Q: The target is the sorbitol-specific phosphotransferase system component IIA from Actinomadura: MARKNIGLRQGTQAHLEGGMQMGLVRVIEGTDGVPPEVVVCVKDEEEKEYTLHPGDSFLIGEQTWKLDRIGEPVRNRWGAVFSRVD

The starting design is a 65-residue minibinder: SVMDMSDPELRSYLRFLVRILRGNPRKLRRAERLLREAERAGGSERTRRQAERLRRRVQDPGDRQ

This is the structural model for those sequences.
Amino acid sequence: MARKNIGLRQGTQAHLEGGMQMGLVRVIEGTDGVPPEVVVCVKDEEEKEYTLHPGDSFLIGEQTWKLDRIGEPVRNRWGAVFSRVD
Amino acid sequence: SVMDMSDPELRSYLRFLVRILRGNPRKLRRAERLLREAERAGGSERTRRQAERLRRRVQDPGDRQ
């Protein structure tokens, strides 16, 4: 059964099908009135970096994924949750 | 596992680690050293063991894979 959800902490990675990887580089907290940003790095044949807001979609190989939400920080590390949309 | 990667795969994976570890200076320095070693010497068994140790530390055990 294919993975549909990934939760990651900053500086961690998950392995995906086809030898691909996704890593959470950082969460950039916004100040008042500025939305937060999430930087992810994906690796299929090459490394590609995305800067995302919640609800944004991005590609990992031919798979379309979405940033669902930013989680509460645990031990001074932010997390984020992603889901596959296709 | 890192131990089974070809030399080009190892270098590619270490570059990926360097990118994701930009916010963690200690692990970043470790990944950068290993990348330089892999580029210079082709990924010795020692380099691969150390890279595998780093991989285990950055792998999120809560993933559904």

Where do they meet?

A: Mostly on the target's strands. The binder's first helix lays F16 over target Q13, Q21 to G23 and C41 to K43, with arginines beside the target's acidic E47 and E49. Binder V58, on helix 3, and D60, in the following loop, hydrogen-bond backbone to backbone with target Q13. Every structure and effect on binding here is computed, not measured.

Q: Would R22K leave the binder holding the target any differently?

A: Yes, more strongly, by prediction. This loop position gives up its salt bridge to target E49, and the lysine finds no steady partner. Binder R19 now packs against E49, while binder I20 leaves target V25. These shifts don't clearly explain the gain. R22K becomes the current lead.

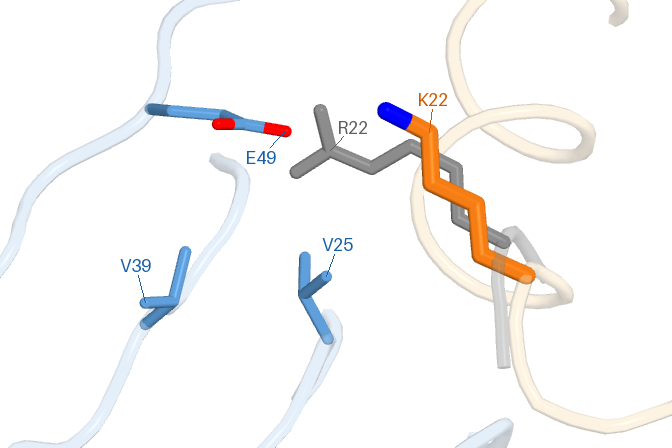
R22K near target V25, V39 and E49, with the old side chain gray, the new one orange and target residues blue. Only one of the repeated predictions is pictured each time, with dashes for its possible hydrogen bonds; only those that persist from model to model count as bonds in the text.

Q: I'm tempted to drop the S12N, V58Y variant. Would I miss a better binder?

A: No, predicted binding declines sharply. In the lead, binder S12 hydrogen-bonds to target E47, and V58 rests against target Q13. The variant can't be placed reliably, and neither substitution can be singled out.

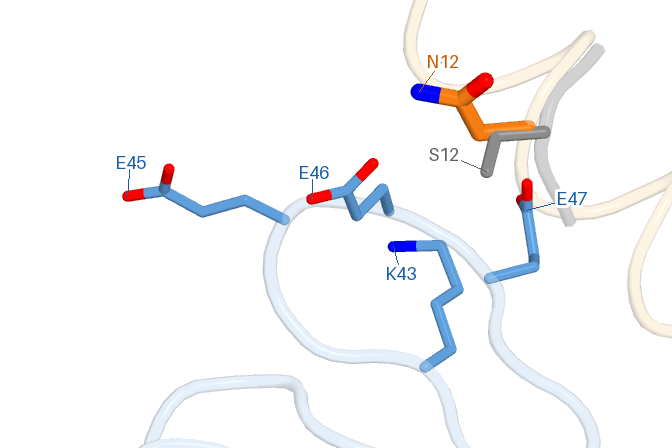
S12N near target K43, E45, E46 and E47.

Q: Consider V58E, Q59T and R64W together. Do they raise, lower or preserve binding?

A: They lower it greatly in the model, leaving the pose uncertain. Binder V58 and Q59 normally hydrogen-bond to target Q13, while R64 only grazes target R77. Disturbing the segment that pairs with Q13 is a plausible cause.

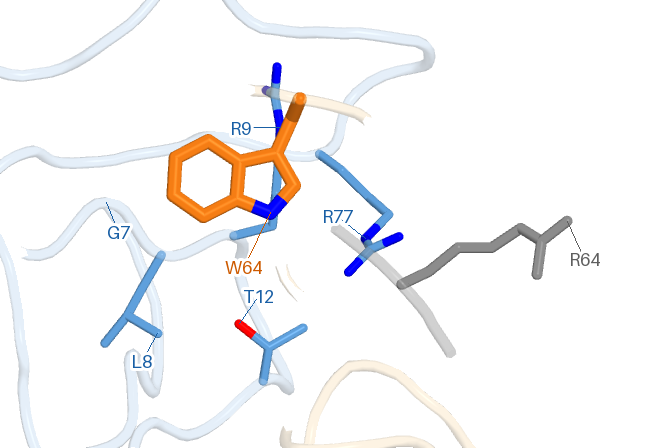
R64W laid onto the earlier pose, near target L8, R9 and R77.

Q: Judge the R55N variant: does binding drop?

A: Yes, a steep drop is predicted. On helix 3, the arginine only brushes target Q13, whereas asparagine hydrogen-bonds to it, and binder I20 reaches it too. But binder Y13, R15 and R19 lose packing against target Q13, E47 and E49, respectively. The new bond may come at the expense of helix 1's fit.

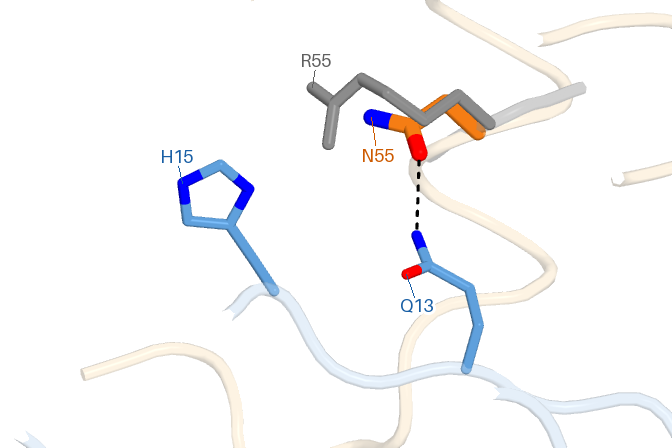
R55N near target Q13 and H15.

Q: What happens to binding with L21R and R55E?

A: It is expected to fall a long way, and no dependable pose emerges. Binder L21, on helix 1, only skims target G11, and R55 skims target Q13, so the contacts explain little.

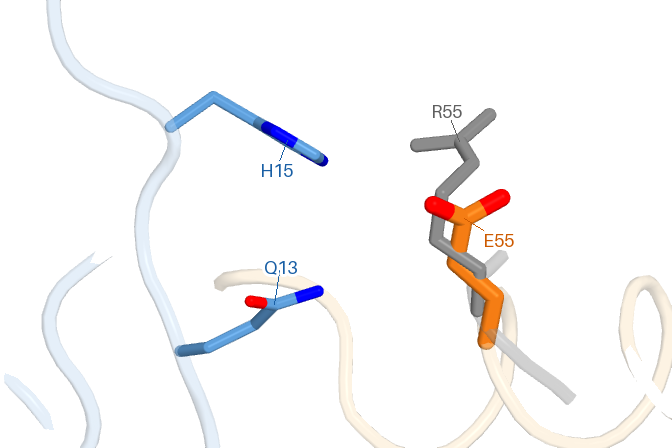
R55E near target Q13 and H15.

Q: Does combining S12L, Y13W and I20H weaken binding?

A: Yes, severely, by prediction. On the lead's helix 1, S12 and Y13 hydrogen-bond to target E47 and Q13, and I20 covers target G23. Losing both hydroxyls and making position 20 more polar could each hurt, but the new contacts are too uncertain to tell.

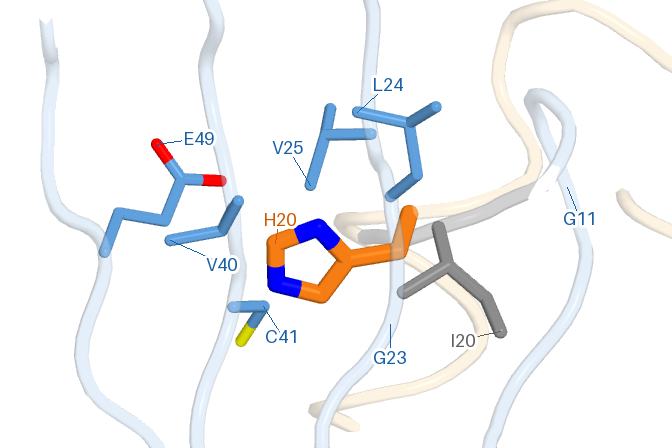
I20H laid onto the earlier pose, near target G11, G23 and V25.

Q: Would Y13L, L17T and V58A make it bind any differently from the current lead?

A: Yes, far more weakly in the model, with no settled placement. All three binder positions border target Q13, though L17 hardly reaches it. Smaller side chains may leave that glutamine poorly enclosed.

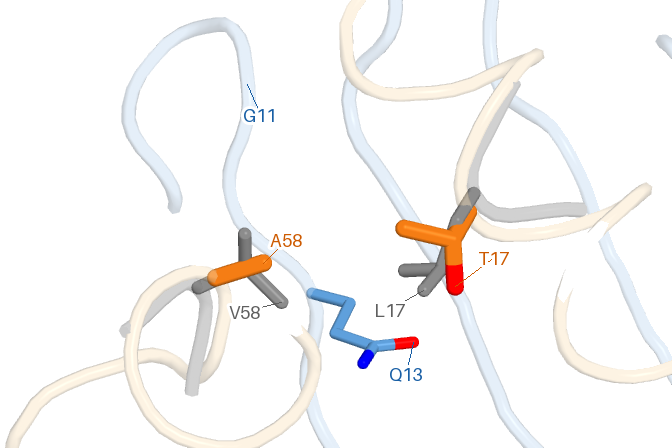
V58A and L17T near target G11 and Q13.

Q: If I skip R19K with I20N and G62W, do I miss a better binder?

A: No, computed binding is much poorer and the pose unresolved. In the lead, binder R19 forms a salt bridge with target E49, I20 sits over target G23, and G62 has no stable contact. A target glycine leaves backbone exposed, which may suit a nonpolar cover better than asparagine.

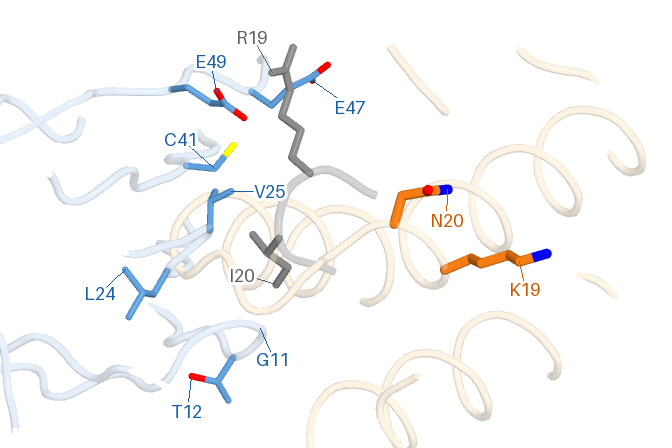
I20N and R19K laid onto the earlier pose, near target C41, E47 and E49.

Q: Take I20G, G62Q and D63Y. Is binding raised, lowered or preserved?

A: Lowered heavily, the prediction says, with no trustworthy pose. Binder loop residues G62 and D63 hold nothing steadily in this lead, so suspicion falls on removing the side chain over target G23. Glycine could also loosen helix 1.

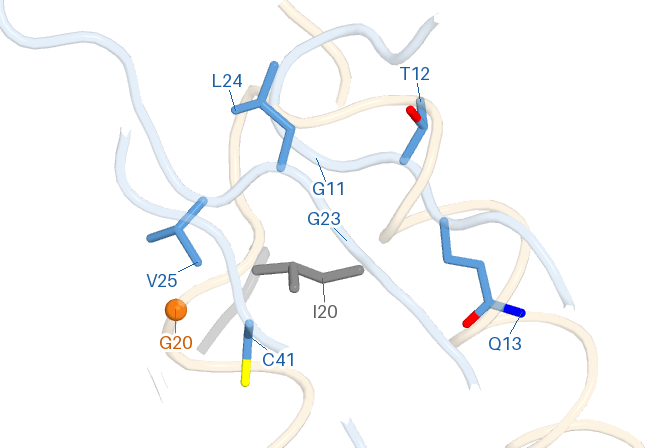
I20G laid onto the earlier pose, near target G11, G23 and V25.

Q: Judge the binder's G23D plus D60A: does binding drop?

A: No, it is predicted to climb. Binder G23 has no steady partner, but aspartate there hydrogen-bonds to target Q10. Binder A60 keeps the backbone bond to target Q13, which needs no acidic side chain, and F16 gains packing against target V42. Either substitution could be responsible, and both join R22K in the current lead.

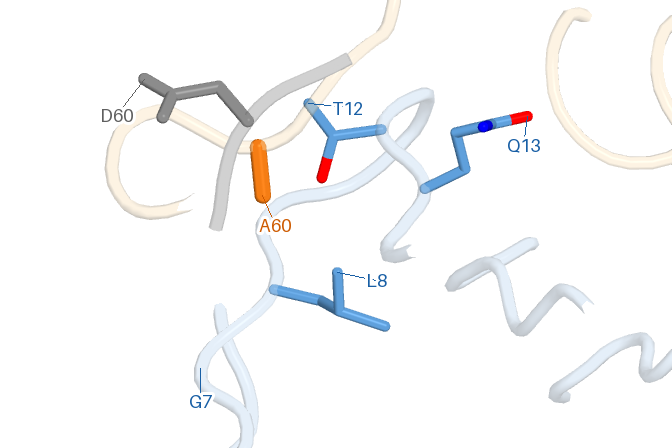
D60A near target L8, T12 and Q13.

Q: What happens with I20N and K22E?

A: Modelled binding plunges, and the binder has no clear seat. In this lead, K22 lies against target V25 near the positive R26, so glutamate looks reasonable. Any benefit may be outweighed by putting a polar residue over target G23, though the two effects aren't separated.

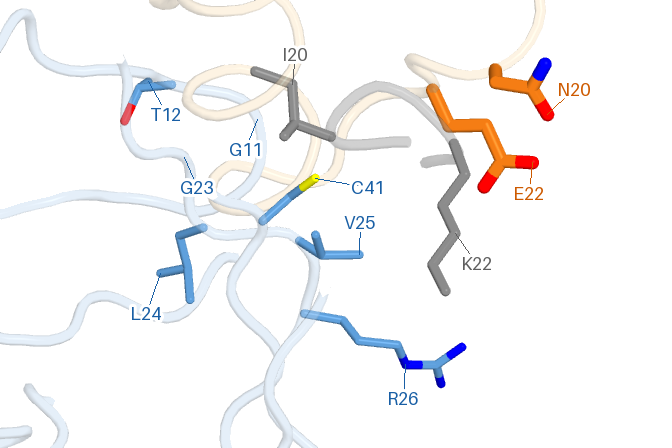
I20N and K22E laid onto the earlier pose, near target G23, V25 and R26.

Q: Does R19S weaken binding?

A: Yes, drastically in the prediction, leaving no reliable pose. Binder R19 stretches along target C41, E47 and E49 and pairs with E49's charge. Serine presumably lacks the reach and charge this acidic patch favors.

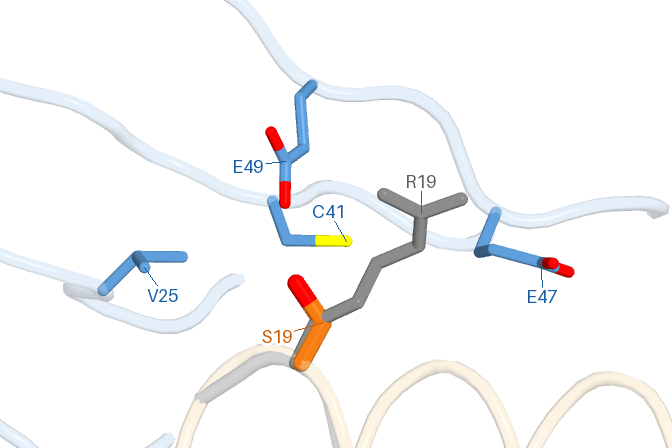
R19S laid onto the earlier pose, near target C41, E47 and E49.

Q: Would R15K, F16R and L17R change how it binds?

A: Yes, it is expected to bind far more weakly, and its position is uncertain. Binder R15 normally forms a salt bridge with target E47, L17 just grazes target Q13, and F16 fills the middle of the site. Burying a charge in place of that ring is a likely culprit, though it isn't tested alone.

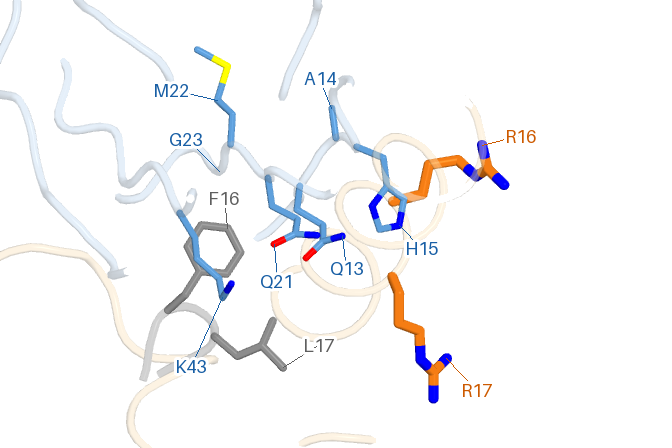
F16R and L17R laid onto the earlier pose, near target Q13, Q21 and K43.

Q: I'm tempted to leave out Q59F with D63E. Would that cost me a better binder?

A: No, predicted binding declines steeply. Binder position 59 trades a hydrogen bond to target Q13 for packing against H15. Binder D63 has a salt bridge to target R3 and a bond to H15's backbone in this lead, and glutamate keeps neither, suggesting that charge alone isn't enough. Binder F16 and D23 also lose target V42 and Q10, respectively.

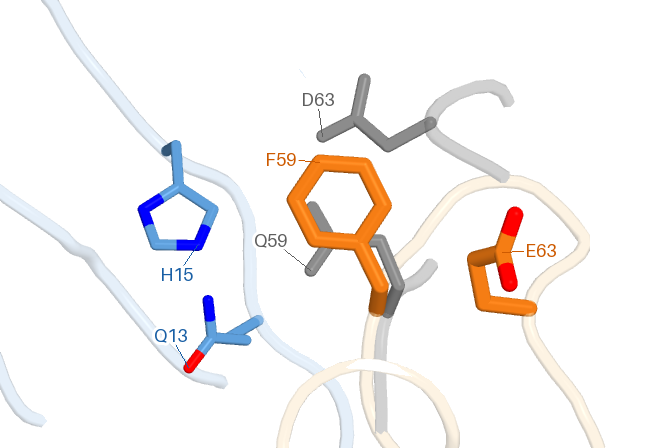
D63E and Q59F near target Q13 and H15, with the old binder laid onto the new pose.

Q: Consider N24E. Does it raise, lower or preserve binding?

A: It roughly preserves it in the model. This previously unengaged loop position gains a salt bridge to target R77, binder D23 pairs with target R26, and binder I20 reaches target V25. The contacts don't explain why no gain follows, although exposed salt bridges often add little. The lead is unchanged.

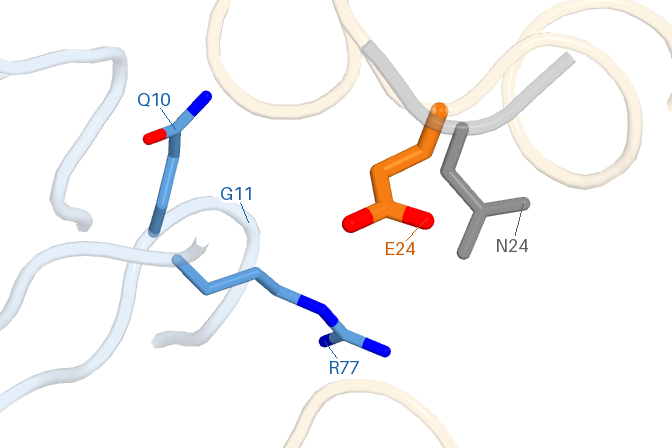
N24E near target Q10, G11 and R77.

Q: Judge R55Y: does binding drop?

A: Yes, the computed drop is large. In the current lead, R55 both lies against target H15 and hydrogen-bonds to it, whereas tyrosine keeps only the packing. Binder S12 loses its bonds to target E45 and E47, and Y13 its bond to target Q13. As with asparagine, replacing this arginine seems to unsettle helix 1.

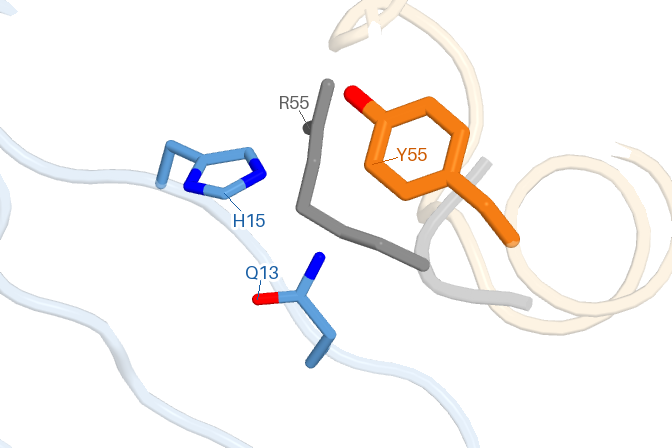
R55Y near target Q13 and H15.

Q: What happens with I20V, K22R and N24E?

A: Predicted binding goes up. Binder V20, still nonpolar and branched, meets target G11 as well as G23. Binder R22 keeps target V25 and regains the E49 salt bridge, while E24 engages target Q10 and R77. Binder Y13 shifts from target K43 to H15, binder R19 and D23 pair with target E47 and R26, and S12 loses its bonds to target E45 and E47. N24E alone is about neutral, so the gain probably needs at least one of the others. All three carry forward.

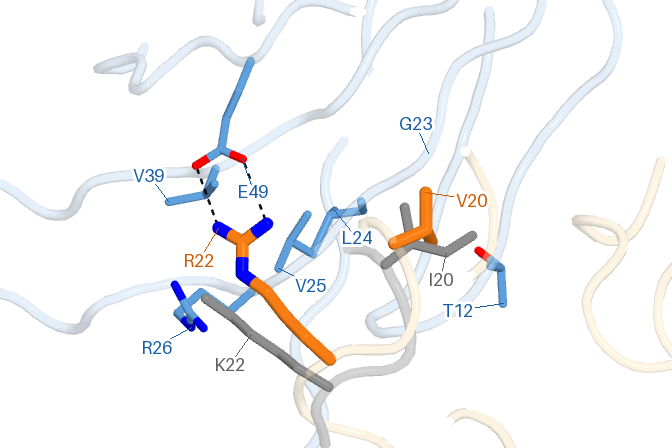
I20V and K22R near target G23, V25, R26 and E49.

Q: Does R19K weaken binding?

A: No, modelled binding looks unaffected. Lysine still lies against target E47, though without the salt bridge. Set beside R19S, this suggests that a long, positive side chain matters more than that particular bond. The lead keeps arginine.

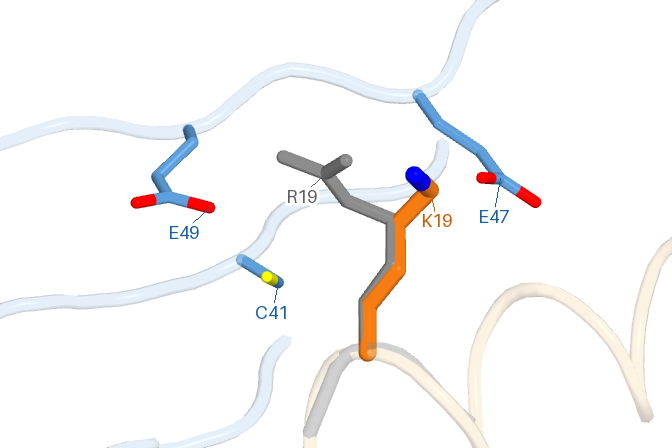
R19K near target C41, E47 and E49.

Q: Which design is best overall?

A: The one carrying I20V, G23D, N24E and D60A, with binder position 22 back at arginine. It is predicted to bind far better than the start, with a confidently modelled interface.

Its sequence is: SVMDMSDPELRSYLRFLVRVLRDEPRKLRRAERLLREAERAGGSERTRRQAERLRRRVQAPGDRQ

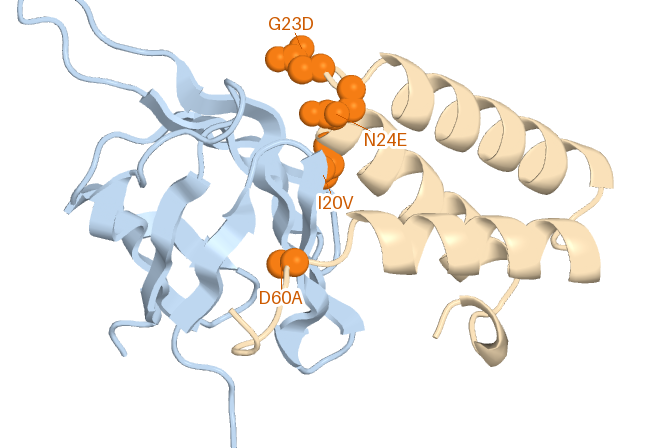
The final complex, with the target pale blue, the binder pale orange and side chains that differ from the start as orange spheres.

Q: So what does this target want from a binder?

A: The predictions favor a helix that lays aromatic F16 across the target's strands, offers Y13 for a hydrogen bond to target Q13, and covers target G23 with a branched nonpolar residue at position 20. Binder position 19 does best long and positive, facing target E47 and E49. In the best design's adjoining loop, R22 pairs with target E49, and acidic D23 and E24 with target R26 and R77, though none of these bridges is shown to help alone.

Further along, the predictions favor binder R55 beside target H15, and backbone bonds from V58 and position 60 to target Q13, with alanine sufficient at 60. They argue against serine at binder position 19 and asparagine or tyrosine at 55. Less directly, from combined substitutions, they disfavor a charge at 16, glycine or polar residues at 20, and replacing Y13, V58, Q59 or D63.